The target was a thioesterase from Thermoprotei, possibly a single domain of it: MAMPFEARYRVYWHHTDGAGIAHFSRILAIVEQAEEDFYASKGLLHVHGRLPRREVYASFLYPLRRGDEVLVRIWADEVRRRAVRYRFEILNLTAGRKAAEGHVVAVCVDSEGGELKAVECPQEFVEAWKEA

The starting binder was a nanobody, numbered sequentially along its chain: QVQLVESGGGVVQAGGSLRLSCAASGSTFNIYYDAWYRQAPGNVRRLVAAIYGTDGSINYEDSVRGRFTISRDNAENTVSLQMNSLKPEDTAIYYCNVFHLSRDRGDSQFSWGQGTQVTVSS

This is the structural model for those sequences.
């Protein structure tokens, strides 16, 4: 049975604005950190750094404040030949509230010839996401 | 849904002890963590202590570390908070919380108790 990848993080000052609340772009960076940690856990870090995003959807439901502990969960919604669509949740454990949710579409590409072109995702990448 | 009932609150003098208990009932068994939160008058609710079901690790708010102990009894499906060396600043409504994961991905939720009052007098 497939299980979401989960990671815990602390919200630091550099995630926040002058009011001590995380900016939405920094919240998305936390999602990407969880994706990178997922790839590291599968020995796939060499794949991660060049996955352009075709789509990002996010709903922001509760603030993340400096010092909060959060749980990020990610799992595959759809694994395609050239892309993955994964969903995420961010839970503010300090407050006991769901803070954000959404999805990301990442595309496997080849930059040969100076152009980014969608290519078949590596088998290891596909297998890793099917487990999540 | 998990339903939670707290007990063990009351009035105690500074330096005293109380033990809070939280009984869980309901249809889910995939618990990520059990926790106690508290809310002092005029303040937001804050995490006090948690036990993570994934690895058994325990997290305490700094102000209670060494004085409070969270524990879980799986046979009785209860989580407890032993509170020693109580201070007036510990006065609050204490809430039991269970964060549980359903087998359906993306269906996770927090379940809250009704709260139990703890009052620490000087």
């Amino acid at each position: 049975m497939a299980m979401p990848f989960e990671a815990r993080y602390r919200v630091y000052w550099h995630h926040t604005d002058g009011a001590g609340i995380a900016h939405f772009s920094r919240i998305l960076a936390i999602v990407e950190q969880a994706e990178e940690d997922f790839y590291a856990s599968k020995g796939l870090l060499h794949v991660h750094g060049r996955l352009p995003r075709r789509e990002v959807y996010a709903s922001f439901l509760y603030p993340l404040r400096r010092g909060d502990e959060v749980l990020v969960r990610i799992w595959a919604d759809e694994v395609r030949r050239r892309a993955v669509r994964y969903r995420f949740e961010i839970l503010n454990l300090t407050a006991g509230r769901k803070a954000a949710e959404g999805h990301v579409v990442a595309v496997c590409v080849d930059s040969e010839g100076g152009e980014l072109k969608a290519v078949e995702c590596p088998q290891e990448f596909v297998e890793a996401w099917k487990e999540a | 849904q998990v339903q939670l009932v707290e007990s063990g609150g009351g009035v105690v003098q500074a330096g005293g002890s109380l033990r809070l208990s939280c009984a869980a009932s309901g249809s889910t068994f995939n618990i990520y963590y059990d926790a106690w939160y508290r809310q002092a008058p005029g303040n937001v609710r804050r995490l006090v202590a948690a036990i993570y079901g994934t690895d058994g690790s325990i997290n305490y708010e700094d102000s209670v570390r060494g004085r409070f102990t969270i524990s879980r009894d799986n046979a009785e499906n209860t989580v407890s908070l032993q509170m020693n060396s109580l201070k007036p600043e510990d006065t609050a409504i204490y809430y039991c919380n269970v964060f549980h994961l359903s087998r359906d991905r993306g269906d996770s939720q927090f379940s809250w108790g009704q709260g139990t009052q703890v009052t620490v007098s000087s």

Every structure and binding outcome described here came from computation rather than experiment.

The first mutant, G106F+S108L, was predicted to bind more weakly than the starting design. In the binder's CDR3 loop, Ser108 had hydrogen-bonded to target Glu89, while Gly106 had brushed target Trp75, Glu89 and Lys98. Leucine cannot make that side-chain bond, and phenylalanine needs far more room than glycine, but the mutant could not be placed reliably on the target and either mutation may have been responsible. Neither was kept.

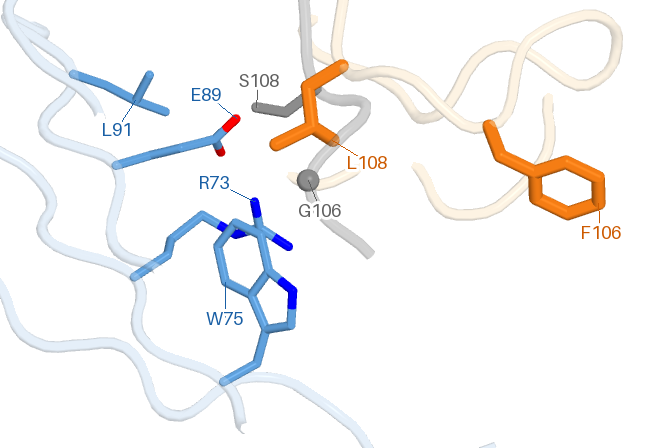
G106F+S108L near target Arg73, Trp75, Glu89 and Leu91, with old side chains in gray, new ones in orange and target residues in blue. Dashes in these pictures mark polar contacts in a single prediction; a bond that most other predictions lack is treated as absent in the text.

The short version for F110Y was that worse binding was predicted. Phe110 in CDR3 had rested against target Leu91, Gly96 and Arg97. Tyrosine adds only a hydroxyl, and without a dependable model of the complex, its cost in this background went unexplained. The starting sequence remained the working design.

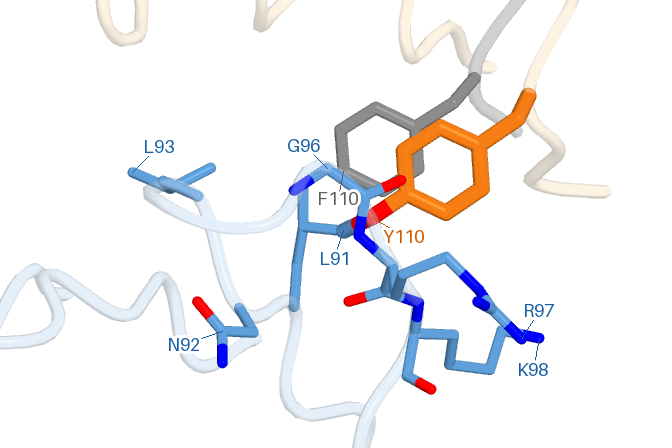
F110Y beside target Leu91, Gly96 and Arg97.

Y32I+S102L, within the binder's CDR1 and CDR3, had a neutral influence on predicted binding. Tyr32 had lain against target Leu71, whereas isoleucine met target Arg73, perhaps an even trade. Position 102 made no lasting contact as serine or leucine. The pair was not adopted.

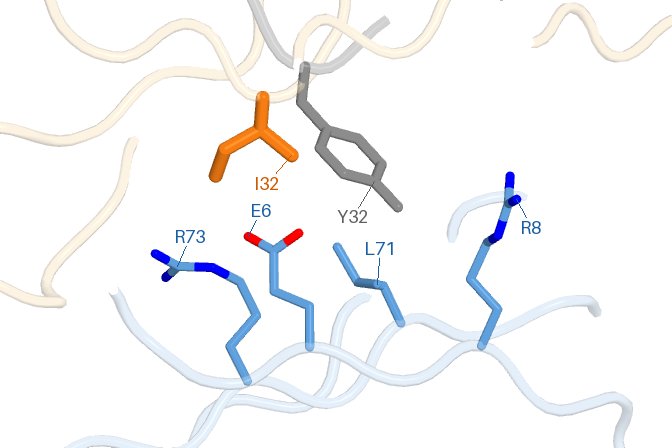
Y32I among target Glu6, Arg8, Leu71 and Arg73.

The computed effect of Y32F+S57A+F110M on binding was negative. The binder lost hydroxyls from Tyr32, which had touched target Leu71, and from Ser57 in CDR2, which had grazed target Arg8. It also exchanged the ring at 110 for a flexible chain, possibly a poorer cover for target Leu91, Gly96 and Arg97. No convincing bound arrangement emerged to separate these effects, and the mutant was dropped.

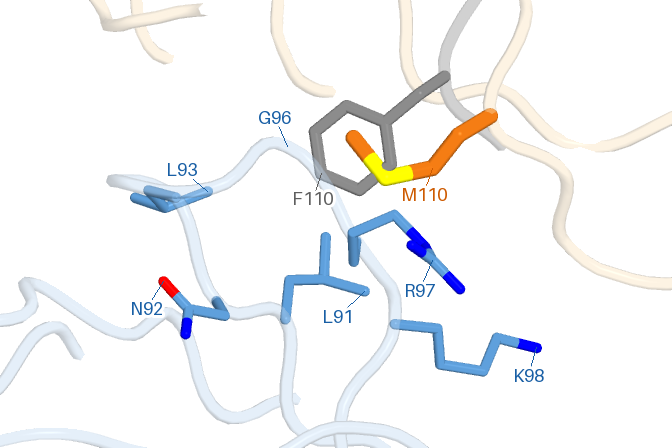
F110M beside the target segment from Leu91 to Leu93, with Gly96 and Arg97.

Against the working design, F99L was predicted to bind far more strongly. This CDR3 position packed against target Leu91 both before and after, while binder Ser108 gained a backbone hydrogen bond to target Glu89. The smaller leucine may have preserved the hydrophobic contact while letting the loop settle more snugly onto the target's strands. This mutant became the working design.

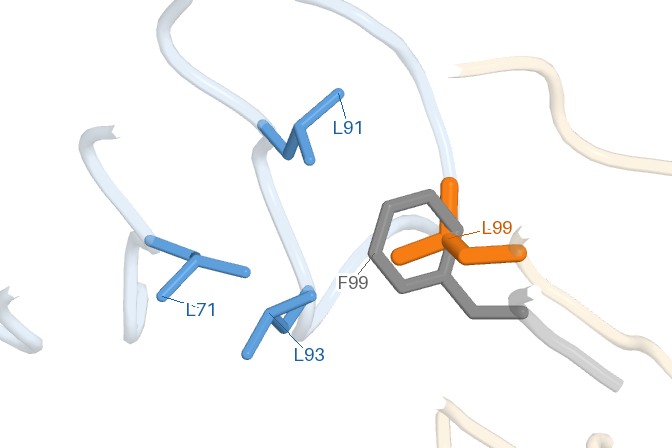
F99L facing target Leu71, Leu91 and Leu93.

For L101M+F110R, the prediction was, in short, much worse binding. In CDR3, Leu101 had only skimmed target Arg73, while Phe110 had covered target Leu91, Gly96 and Arg97. Arginine at 110 would bring positive charge near Arg97 and a hydrophobic side chain, a plausible penalty, although the mutant's placement was uncertain and methionine could have contributed. Both were discarded.

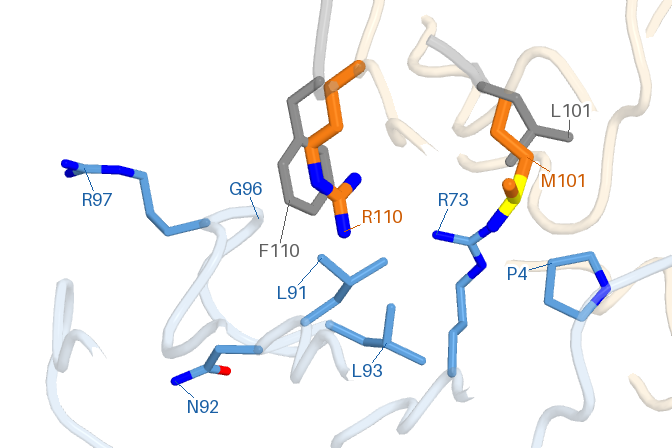
L101M+F110R near target Arg73, Leu91, Gly96 and Arg97.

Y32I+Y52F, in CDR1 and CDR2, favored modelled binding to the target. Binder Tyr32 had contacted target Leu71 and Arg73, and isoleucine retained only Arg73. Phe52 kept the tyrosine's contact with target Arg8 and also reached Leu93, while binder Ser108 lost a hydrogen bond to target Arg73. A less polar ring may suit Leu93, but neither mutation was tested alone. Both were carried forward.

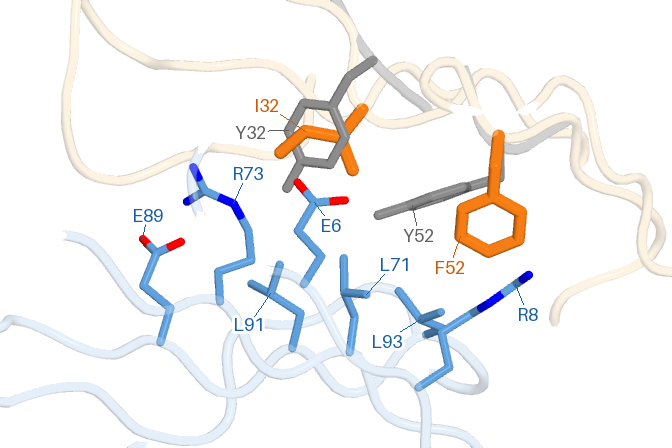
Y32I+Y52F with target Arg8, Leu71, Arg73 and Leu93.

The predicted effect of S57A on binding was neutral. Binder Ser57 by now hydrogen-bonded to target Arg8, which alanine scarcely reached. Surface hydrogen bonds compete with water, so this one may have been worth little. Serine stayed.

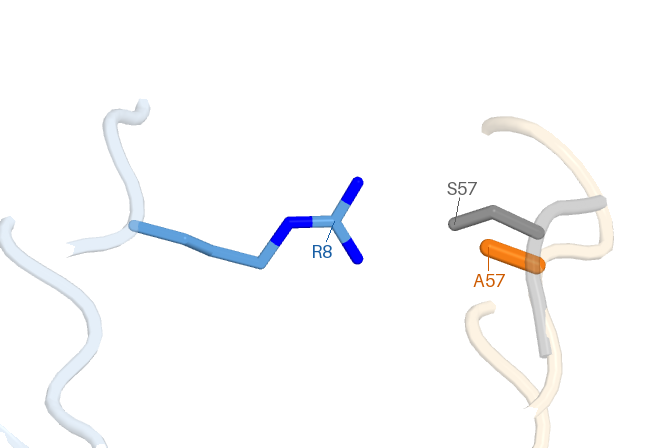
S57A next to target Arg8.

Compared with the working design, G106P was about equivalent in computed binding. Proline preserved the glycine's backbone hydrogen bond to target Arg73 and added packing against target Trp75. The loop apparently tolerated a more rigid residue, but the added contact brought no clear benefit, and glycine was retained.

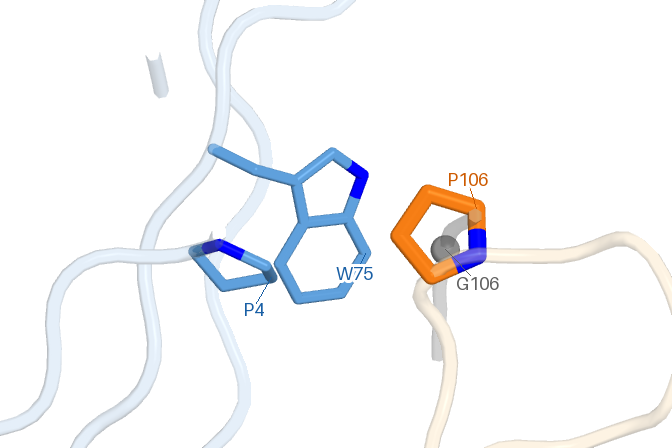
G106P near target Pro4 and Trp75.

The short version for N30R+D104G was that better binding was expected. In CDR1, Asn30 had made only glancing contact with target Met3, whereas arginine formed a salt bridge with target Glu6, despite lying near the positive Arg73. In CDR3, Asp104 had lacked a steady partner, and glycine lightly touched target Ala2 and Pro4. Binder Leu101 also gained packing against target Arg73, as did binder Arg105 against target Ala2 and Trp75. The charge pair, a more pliable loop, or both may have helped, and both mutations entered the working design.

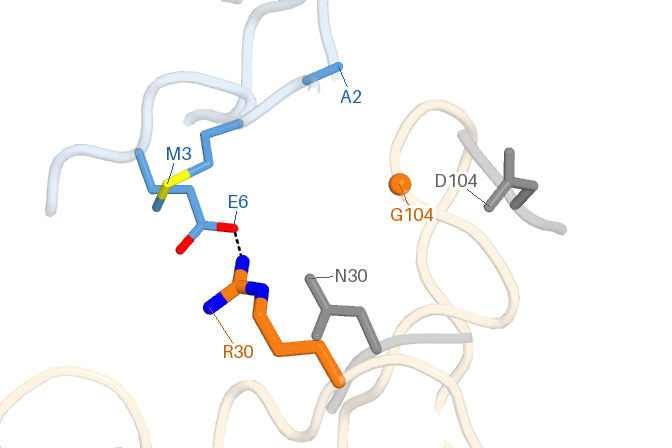
N30R+D104G with target Ala2, Met3 and Glu6.

Y33W+F110I, in CDR1 and CDR3, was predicted to disfavor binding. Tryptophan extended the reach of binder position 33 from target Leu93 to Leu71 and Leu91 as well, but Ile110 held only target Arg97, giving up Leu91 and Gly96. Among other shifts, binder Tyr37 gained a hydrogen bond to the target's Gly96 backbone, binder Arg105 lost one to the Lys130 backbone, and binder Asp107 lost its salt bridge with target Lys98. The losses seemingly outweighed the gains, and the mutant was set aside.

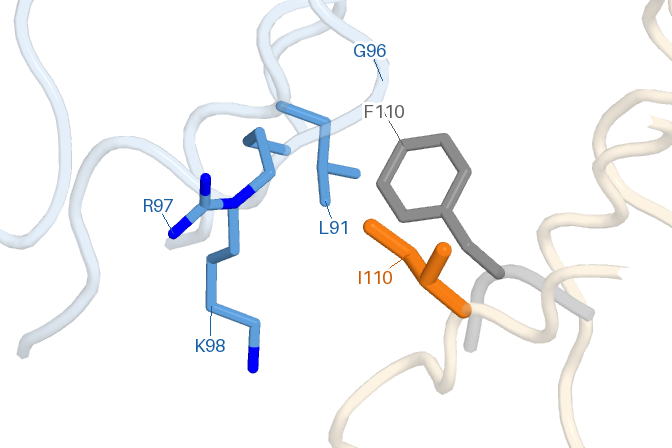
F110I beside target Leu91, Gly96, Arg97 and Lys98.

The modelled effect of T54D+L101T+F110Y on binding was positive. In CDR2, Thr54 had grazed target Glu6, while aspartate found no steady partner. Thr101 touched target Arg73 more lightly than leucine had, and Tyr110 kept target Gly96 and Arg97 but left Leu91. These local changes did not explain the improvement, which may have arisen in CDR1, where Phe29 and Arg30 now packed against target Met3, and Ile32 against Arg73. Because F110Y alone had fared worse earlier, either its effect depended on context or its companions outweighed it. All three were kept.

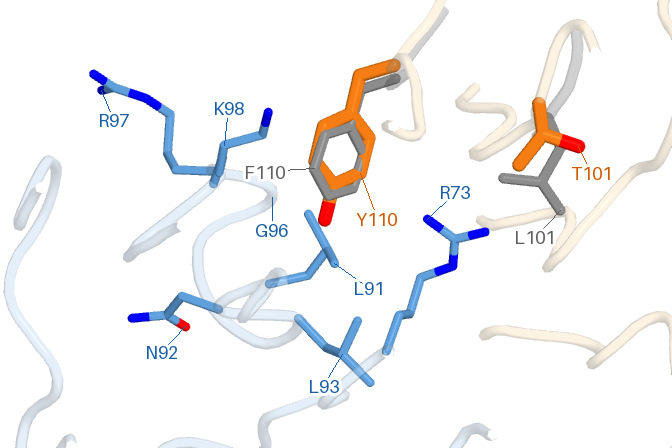
L101T+F110Y near target Arg73, Leu91, Gly96 and Arg97.

D107L was predicted to bind about as well as the working design. Asp107 in CDR3 had formed a salt bridge with target Lys98 while sitting near the negative Glu89 and Glu101. Leucine instead packed against those glutamates and target Trp75. Relief from repulsion, together with new packing, may have balanced the lost attraction. Aspartate remained.

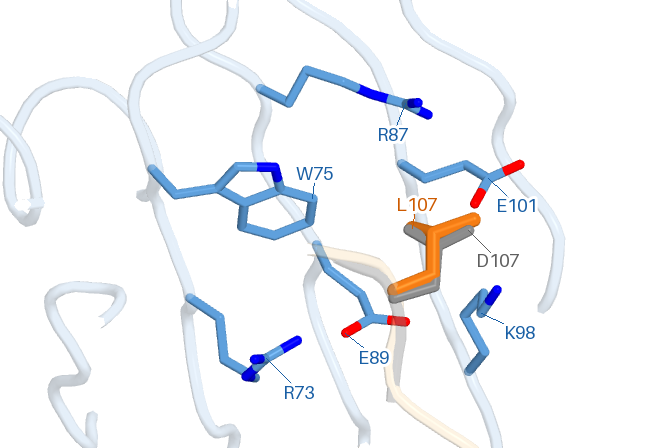
D107L among target Trp75, Glu89, Lys98 and Glu101.

For T101I+R105Y+Y110F, the computed verdict was worse binding. Ile101 packed against target Arg73 and Phe110 regained target Leu91. In CDR3, however, Arg105 had hydrogen-bonded to the target backbone at Trp129, Lys130 and Ala132, and tyrosine bonded only to Ala132, though it added packing against target Met3 and Pro4. Binder Phe29 also lost Met3. Arginine suits the exposed carbonyls at a helix end, so its removal was a plausible cause, though not one tested alone. The mutant was rejected.

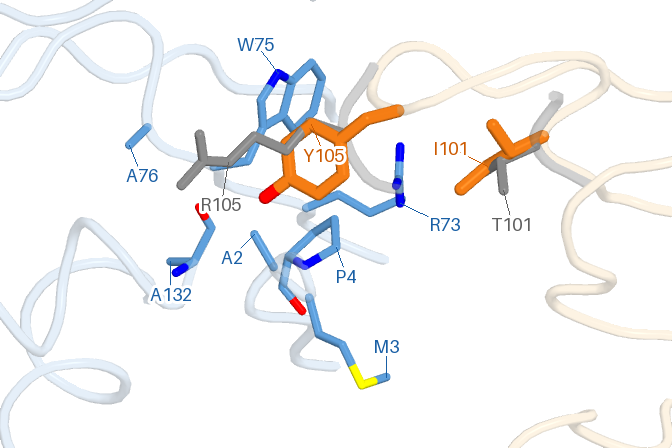
T101I+R105Y with target Ala2, Met3, Pro4, Arg73, Trp75 and Ala132.

R30G+G106R+D107E, within the binding loops, disfavored binding in the prediction. Gly30 lost the arginine's salt bridge with target Glu6 and its packing against Met3. Arg106 kept the backbone bond to target Arg73 and reached Pro4, Trp75 and Ala132, while Glu107 lay against target Trp75 and paired with Arg87 instead of Lys98. Binder Phe29, Leu47 and Arg105 each lost some packing. The new CDR3 contacts apparently failed to compensate, and the working design stood.

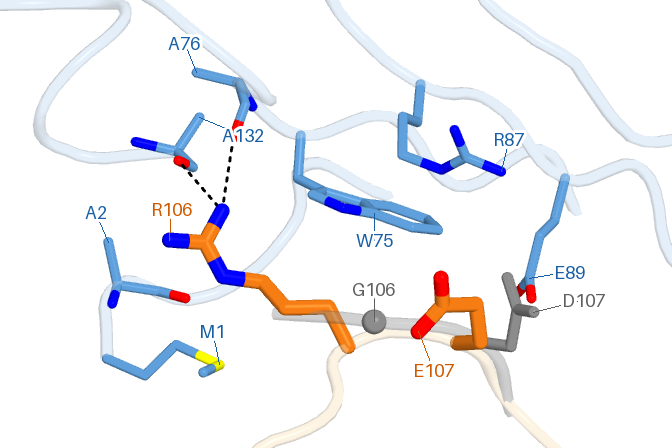
G106R+D107E near target Trp75, Arg87, Glu89 and Ala132.

The expected effect of S57D+D107N on binding was strongly negative. Binder Ser57 had hydrogen-bonded to target Arg8, and binder Asp107 had paired with target Lys98. Alanine and leucine, respectively, had been tolerated at these positions, so losing either interaction was an insufficient explanation. With no trustworthy model of the bound mutant, the cause stayed unresolved, and neither mutation was kept.

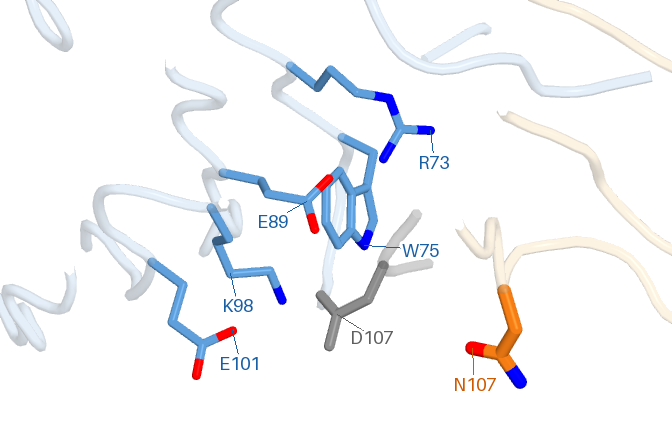
D107N, laid onto the working design's pose, near target Glu89, Lys98 and Glu101.

The best design overall carried N30R+Y32I+Y52F+T54D+F99L+L101T+D104G+F110Y, had a confidently modelled interface, and was predicted to bind far better than the start: QVQLVESGGGVVQAGGSLRLSCAASGSTFRIIYDAWYRQAPGNVRRLVAAIFGDDGSINYEDSVRGRFTISRDNAENTVSLQMNSLKPEDTAIYYCNVLHTSRGRGDSQYSWGQGTQVTVSS

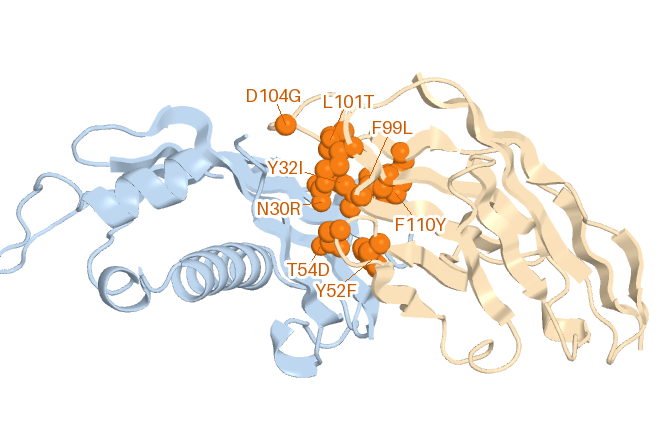
The final complex, with the target in pale blue, the binder in pale orange and side chains that differ from the start as orange spheres.

Taken together, the predictions favored a binder that covered target Leu91 and Leu93 with well-fitted hydrophobic side chains. Leucine rather than phenylalanine at binder position 99 was the only gain traced to a single mutation. Binder Tyr33, Phe52 and framework Leu47 surrounded Leu93, while framework Tyr37 and Trp112 met the adjoining target loop. Over target Gly96 and Arg97, every working design had phenylalanine or tyrosine at 110.

Around that patch, the favored design supplied complementary polar groups: binder Arg30 for target Glu6, Asp55 for target Arg8, Ser108 for target Glu89, and Arg105 for the backbone at the target's C-terminus, with a flexible glycine beside it at 104. Alanine at 57, proline at 106 and leucine at 107 were each tolerated without benefit.

The predictions argued against methionine, isoleucine or arginine at binder position 110, against replacing Arg30, Arg105 or Ser108, and against S57D+D107N, although each warning came from combined mutations. Added bulk and extra contacts did not reliably improve predicted binding, and the safer course was to fit the hydrophobic patch while preserving the polar anchors around it.